Side-chain swaps in a minibinder against structural protein P5

The target is structural protein P5 from Comamonadaceae.

Target sequence: MLTLVPRGIRNHNPGNIVRSHIGWRGMADDQSADPHFVVFTEPYWGLRAMALLLRNYQAKHQLCTIDGIIRRWAESREGDACDYVREVADGLGISQHAFVCLDAVTLPQVMRTIVGRENGMQPYPDALITRAVSVF

Starting binder sequence: SPEEDLAEMERLLRELERLFATVRESEDEDLRFRREYVAGLIRILRQKIASGDILPEQAFRMMRSGIEELRALRRMQ

The two are predicted to dock like this:
Amino acid sequence: MLTLVPRGIRNHNPGNIVRSHIGWRGMADDQSADPHFVVFTEPYWGLRAMALLLRNYQAKHQLCTIDGIIRRWAESREGDACDYVREVADGLGISQHAFVCLDAVTLPQVMRTIVGRENGMQPYPDALITRAVSVF
Amino acid sequence: SPEEDLAEMERLLRELERLFATVRESEDEDLRFRREYVAGLIRILRQKIASGDILPEQAFRMMRSGIEELRALRRMQ
Repeated sequence: MLTLVPRGIRNHNPGNIVRSHIGWRGMADDQSADPHFVVFTEPYWGLRAMALLLRNYQAKHQLCTIDGIIRRWAESREGDACDYVREVADGLGISQHAFVCLDAVTLPQVMRTIVGRENGMQPYPDALITRAVSVF
Repeated sequence: SPEEDLAEMERLLRELERLFATVRESEDEDLRFRREYVAGLIRILRQKIASGDILPEQAFRMMRSGIEELRALRRMQ
């Protein structure tokens, strides 16, 4: 009865992170539930992987704006990257070209918008997302 | 004043860099990602402070975020 649950929610991978050489903490032992995307054991791990990737894009590619960060995030995804960028910036209430830091205040807001766009819903409590972005 | 802000930004950047030097690379991939995030913040801050393309409050926020991250990483080593 999970066929009505969005794929990313079902996989505990609300960012729809594609399987790769990276060994994510919290990956399920059995990845057969999805041939393409990572399957996590709990939503915390999928949210945490999303937070780490987004911060890494900012740091590694020296991306300072929602426009830059989200275009990099959207590279492997279907749809119009411009719409994606606009939606995330609107969720923050800032220009997509304004300077942004993915800190403990901003990163959860970015993630909520991404989860909503990737899955058509954002089912996670604020506390779970906050915990996933915290250092501990 | 602008002169006071610049001096404080430079002081905090030096503190951030000093603290970064005390955090070793880890074999743990999570800790490696987190350390690389701060390395990237330092690179951004150096560039943007030098070019004047960052507001002081934005720079201070990034520096405080980086320092807090490094303090947490240090507690784990």

Every structure and every effect on binding described here is computed, and none has been measured.

Trial 1. With the starting design as the reference, what does F33K+G40I do in the binder's second helix? Prediction: The pair is disfavored by the calculation. Binder F33 lies against target W24, L52 and N56, while G40 only grazes target A59. The variant cannot be placed reliably, so its contacts are unknown. Lysine may suit that largely nonpolar patch poorly, or isoleucine may crowd a spot where glycine fits, but the two effects cannot be separated.

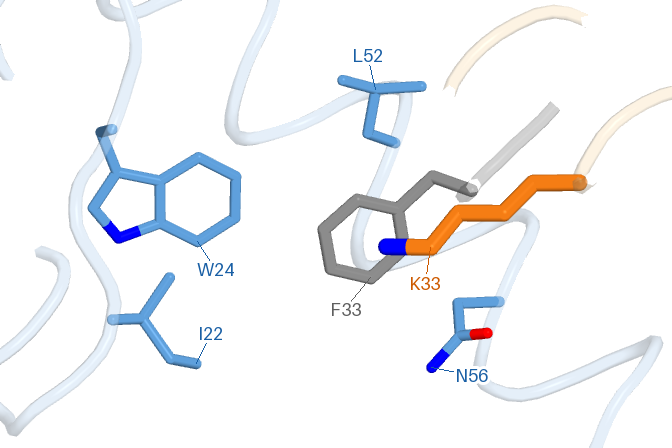
F33K beside target I22, W24, L52 and N56, with the old side chain in gray, the new one in orange and target residues in blue. Only one of the repeated predictions is pictured each time, with dashes for its possible hydrogen bonds; some don't hold up in repeat predictions, and the text doesn't count them.

Trial 2. Does it matter if I54V trims one carbon from a side chain in a binder loop? Prediction: The predicted effect is neutral, and the reference stays. Isoleucine and valine both rest on target F99, which suggests that the smaller branched side chain is enough to cover this part of the ring.

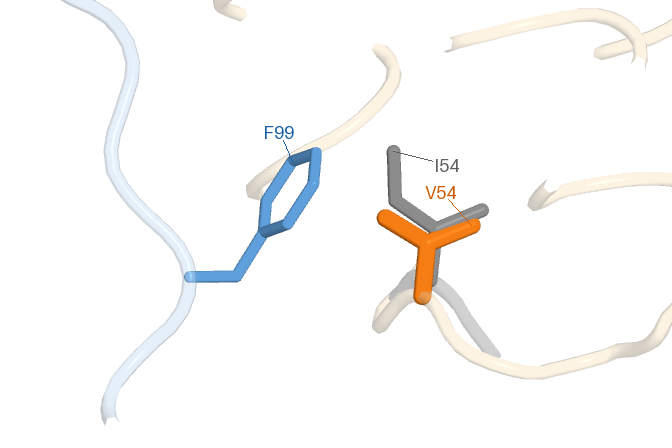
I54V next to target F99.

Trial 3. What follows when I44R puts a positive charge in the second helix? Prediction: This is a predicted loss. Binder I44 nestles among target Q58, Q62 and C64, and no dependable pose emerges with arginine. A compact nonpolar group can sit against cysteine and the carbon stems of glutamines, whereas a long charged one probably pays for shedding water there.

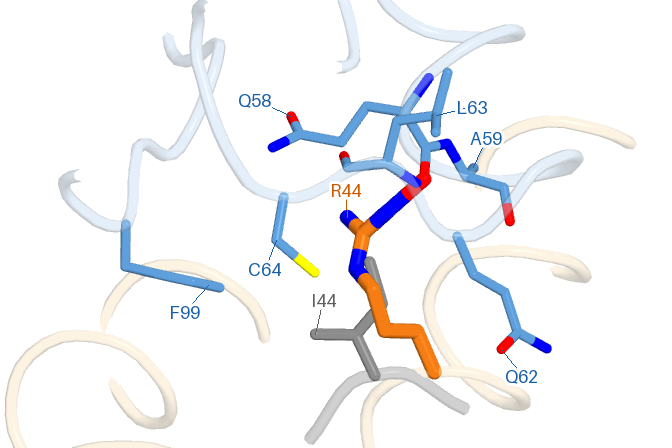
I44R among target Q58, A59, Q62, L63, C64 and F99.

Trial 4. How does the design respond to D30L, which trades an acid for a hydrocarbon early in the second helix? Prediction: The calculation is indifferent, so D30 stays. This aspartate lies against target R25 and R48 and forms salt bridges with both. Leucine cannot make such bridges. Nonpolar contact might compensate, but the variant's placement is too uncertain to explain the result.

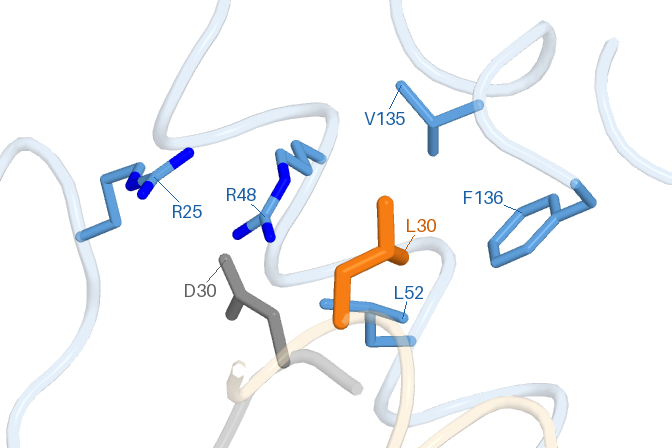
D30L with target R25, R48, L52, V135 and F136.

Trial 5. Is one positive side chain as good as another in K48R, further along the same helix? Prediction: There is no clear predicted gain or loss, and the swap is not kept. Either residue merely brushes target C64, so the position seems peripheral. Elsewhere, binder D30 shifts its packing from target R25 to L52 and binder F33 picks up target I22, with no evident net benefit.

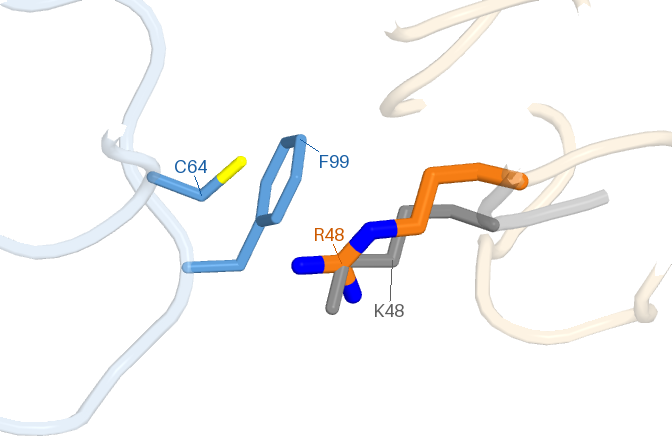
K48R near target C64 and F99.

Trial 6. What about a negative charge at binder position 44, with I44E? Prediction: The predicted effect is negative. Isoleucine's fit against target Q58, Q62 and C64 gives way to a complex with no trustworthy arrangement. Since both signs of charge are now disfavored, the likelier lesson is that this spot prefers a nonpolar side chain.

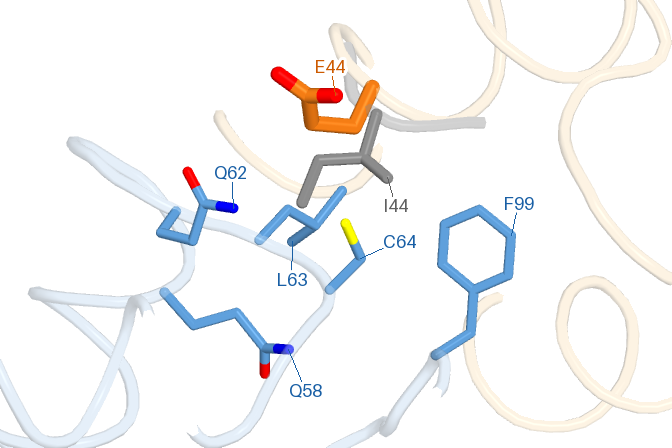
I44E among target Q58, Q62, L63, C64 and F99.

Trial 7. What comes of E36N, a shorter, neutral side chain in the second helix? Prediction: A large predicted gain makes this variant the reference. Binder E36 skims target N56 and A59, N36 skims only A59, and binder F33 gains contact with target I22. These small shifts do not explain so large an effect. One possibility is that an unpaired charge at the edge of the interface is costly, and asparagine removes that cost while staying polar.

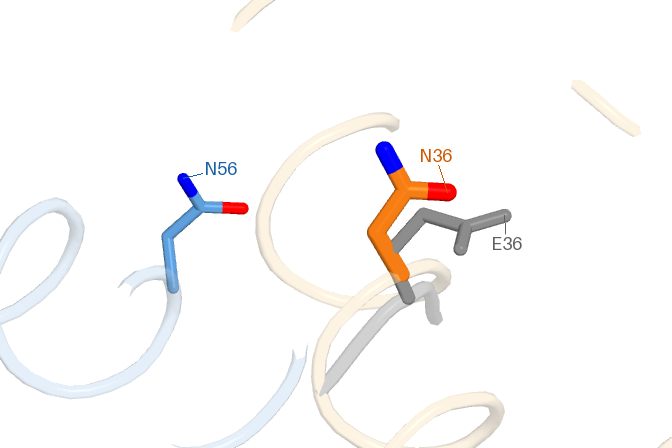
E36N beside target N56.

Trial 8. How does S65M, a longer and greasier side chain in the third helix, fare? Prediction: It is strongly disfavored by the calculation. Binder S65 sits just within reach of target R55, C101 and D103, and the methionine variant has no reliable pose. Light contact need not mean spare room: serine may suit a tight, partly charged space that methionine would overfill.

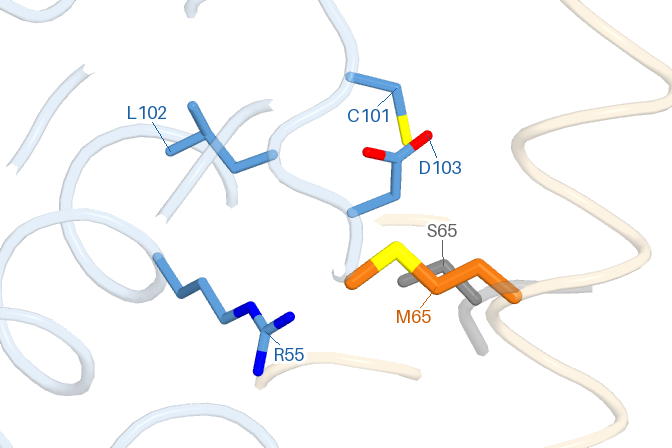
S65M with target R55, C101, L102 and D103.

Trial 9. What happens when Y37F+R43L removes two polar groups from the second helix? Prediction: The result is a predicted loss. In the reference, binder Y37 and R43 hydrogen-bond to the target backbone at L102 and A59, respectively. Both bonds disappear, although F37 still leans on target R55 and L43 meets target Q62. Binder F33 also loses target I22, while binder D30 gains packing against target R48. The missing bonds may matter, but neither swap can be blamed alone.

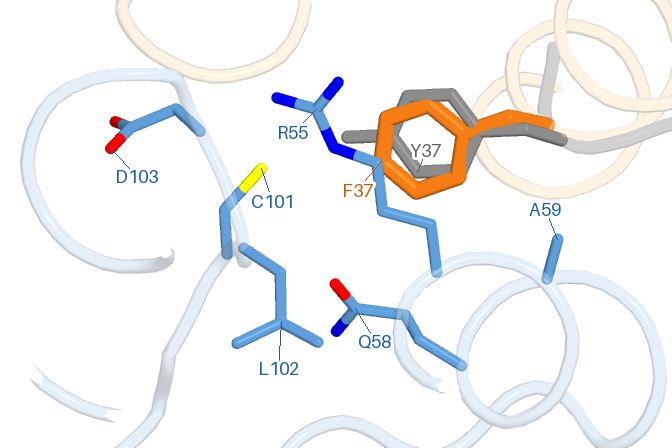
Y37F with target R55, Q58, A59, C101, L102 and D103.

Trial 10. And if Y37W enlarges that same ring? Prediction: The swap is favored by the calculation and joins the reference. Tryptophan gives up tyrosine's hydrogen bond to the backbone of target L102, but it keeps target R55 and extends to C101. Binder R43 also settles against target Q62. The broader ring seems to repay the lost bond by covering more surface, so the hydroxyl is apparently dispensable.

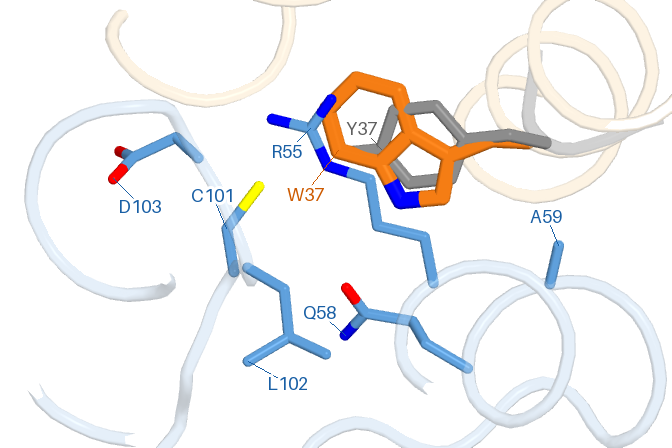
Y37W with target R55, Q58, A59, C101, L102 and D103.

Trial 11. What does the second helix make of L41M+I44P? Prediction: The predicted effect is strongly negative. Binder L41 lightly touches target Q58 and C101, whereas M41 has no lasting partner. At binder position 44, proline keeps target Q62 but loses C64, and neighboring R43 lets go of both target Q62 and the A59 backbone. Proline lacks the amide hydrogen that a helix uses, so local distortion is plausible, though methionine may contribute too.

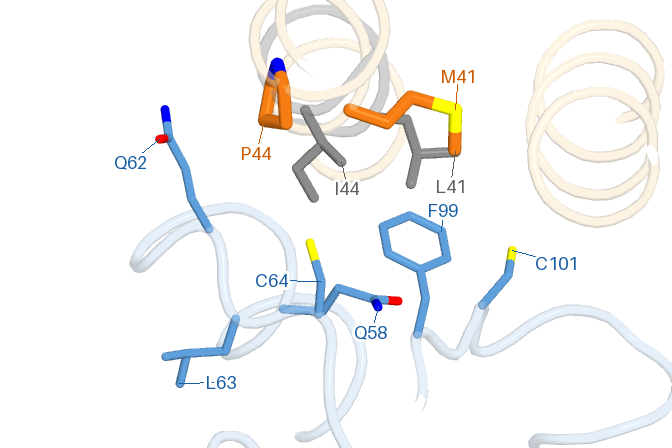
L41M+I44P near target Q58, Q62, L63, C64, F99 and C101.

Trial 12. Are two nonpolar residues of similar size interchangeable in M62L, in the third helix? Prediction: This swap brings a large predicted loss. Leucine retains methionine's contacts with target F99 and C101 and adds D103, while binder K48 also reaches target F99. However, binder Q58 leaves target F99, binder R43 stops packing against target Q62, and binder R61 loses a hydrogen bond to target T106. Branched leucine may unsettle a fit that flexible methionine allows.

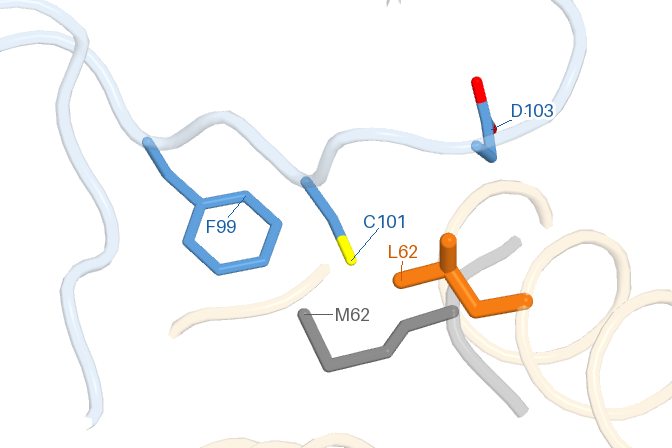
M62L against target F99, C101 and D103.

Trial 13. Where does F33H+W37N, with two smaller and more polar side chains, leave the design? Prediction: The calculation strongly disfavors it. Binder F33 covers target W24, L52 and N56, and binder W37 covers target R55 and C101. The variant's position on the target is unresolved. Giving up so much nonpolar surface is a likely cause, although each swap's share is unknown.

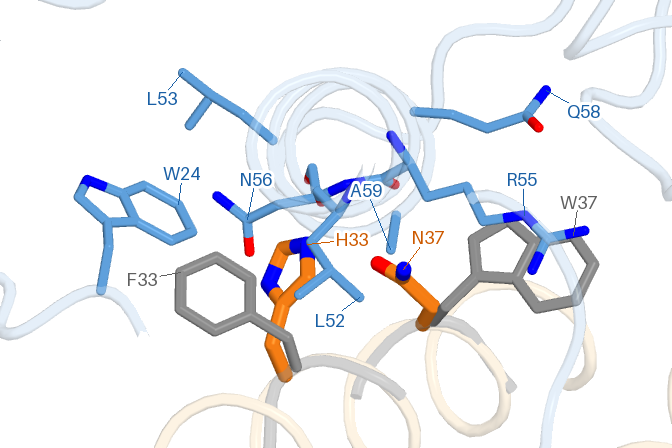
F33H+W37N laid onto the earlier design's pose, with target W24, L52, L53, R55, N56, Q58 and A59.

Trial 14. Does one extra methylene group make a difference in D30E? Prediction: The predicted effect is positive, and E30 enters the reference. Glutamate preserves the salt bridges to target R25 and R48 and the packing against R25 and L52, and now lies along R48 too. Binder E69 also replaces binder M76 against target F136. Since leucine is neutral here in an earlier reference, the benefit may reflect reach and fit as much as charge.

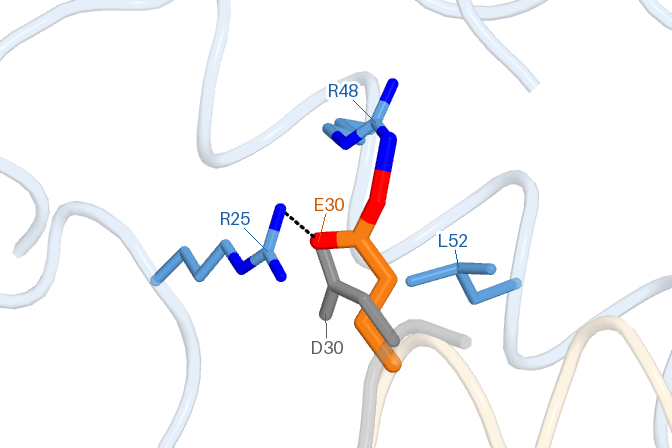
D30E with target R25, R48 and L52.

Trial 15. What is the effect of R34Y, an aromatic ring in place of a charge in the second helix? Prediction: It comes out as a predicted loss. Binder R34 sits near the like charge of target R48, but hydrogen-bonds to the target backbone at V135 and F136 and rests on F136. Tyrosine instead bonds to target R48 and the S134 backbone and touches L52 and V135, with further shifts elsewhere. These attractive-looking contacts do not explain the loss. Perhaps arginine's hold on the end of the target chain is worth more.

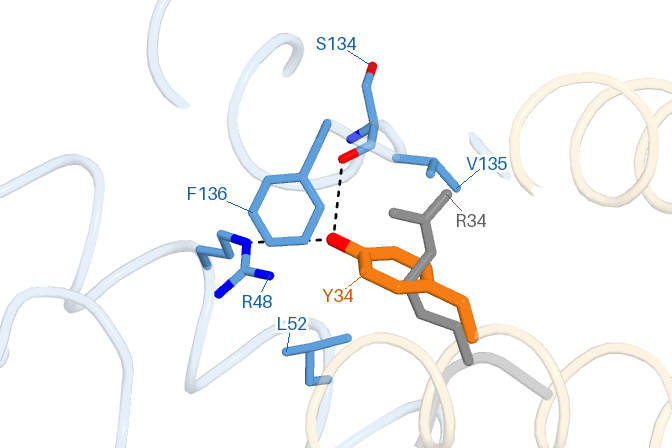
R34Y with target R48, L52, S134, V135 and F136.

Trial 16. How does W37H+M62F, with one swap each in the second and third helices, turn out? Prediction: The pair is heavily disfavored by the calculation. In the reference, binder W37 lies on target R55 and binder M62 on target F99 and C101, but the variant yields no credible pose for comparison. Histidine offers less surface and phenylalanine is more rigid than methionine, so either could spoil the fit.

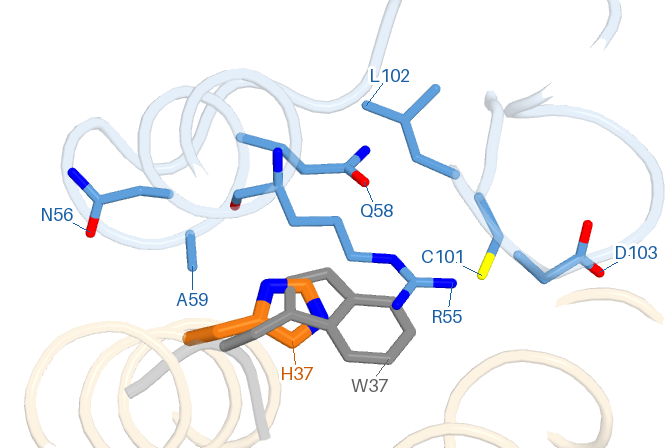
W37H with target R55, N56, Q58, A59, C101, L102 and D103.

Trial 17. What if L41K adds a charge midway along the second helix? Prediction: The predicted loss is large. Binder L41 makes only glancing contact with target Q58 and C101, and lysine keeps just the latter. Binder W37 gains target Q58, binder I44 and K48 gain target F99, and binder R61 loses its bond to target T106. The contacts leave the loss largely unexplained, but lysine may bury a charge without a partner or disturb the binder's own packing.

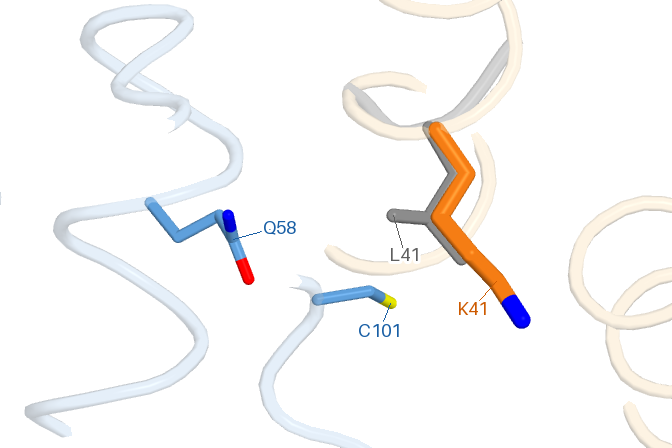
L41K near target Q58 and C101.

Trial 18. What results when E29M+R61G removes a charge from each of the second and third helices? Prediction: This is a predicted gain, and both swaps are kept. Binder E29 touches target I22, while M29 spans I22 and W24. Binder G61 has no persistent contact, giving up arginine's salt bridge to target D103 and hydrogen bond to T106. Better nonpolar coverage may outweigh those losses, but neither swap is tested alone.

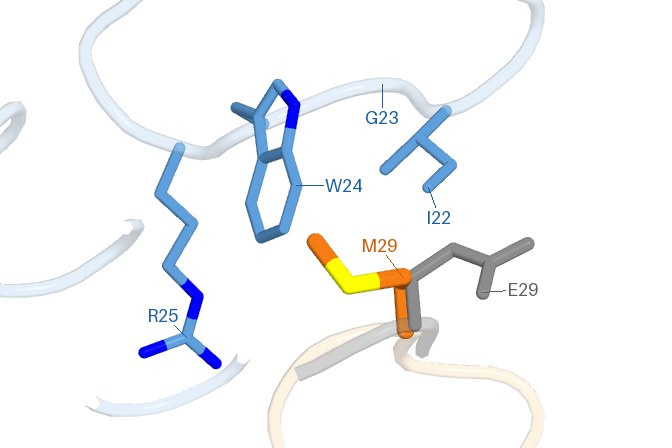
E29M beside target I22, G23, W24 and R25.

The best design overall carries E29M+D30E+E36N+Y37W+R61G. It is strongly favored by the calculation over the start, and its interface is modelled with confidence.

Final binder sequence: SPEEDLAEMERLLRELERLFATVRESEDMELRFRRNWVAGLIRILRQKIASGDILPEQAFGMMRSGIEELRALRRMQ

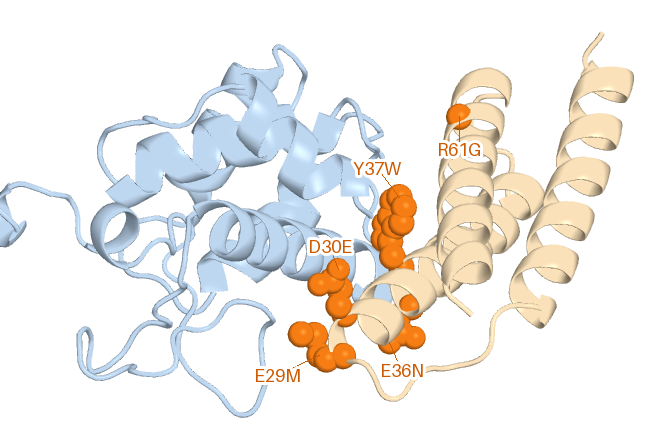
The whole final complex, with the target in pale blue, the binder in pale orange and side chains that differ from the start as orange spheres.

What, then, does this target want from a binder? The predictions favor broad nonpolar coverage: binder M29 and F33 over the target patch formed by I22, W24, L52 and L53, and a large aromatic at binder position 37 against target R55, C101 and L102. They also favor isoleucine at 44 against target Q62 and C64, and flexible methionine at 62 against target F99 and C101. At binder position 54, isoleucine and valine serve about equally.

Among polar residues, the predictions prefer glutamate to aspartate at binder position 30, facing target R25 and R48, and asparagine to glutamate at 36. Arginine is preferred to tyrosine at 34, beside target F136. Binder D28 pairs with target R25 and binder R43 bonds to the target backbone at A59, though neither is tested alone. The salt bridge from binder R61 can be spared, at least alongside M29.

The calculations argue against charge at binder positions 41 and 44, leucine at 62 and methionine at 65. On the weaker evidence of paired swaps, they also discourage proline at 44 and smaller or more polar replacements for the rings at 33 and 37.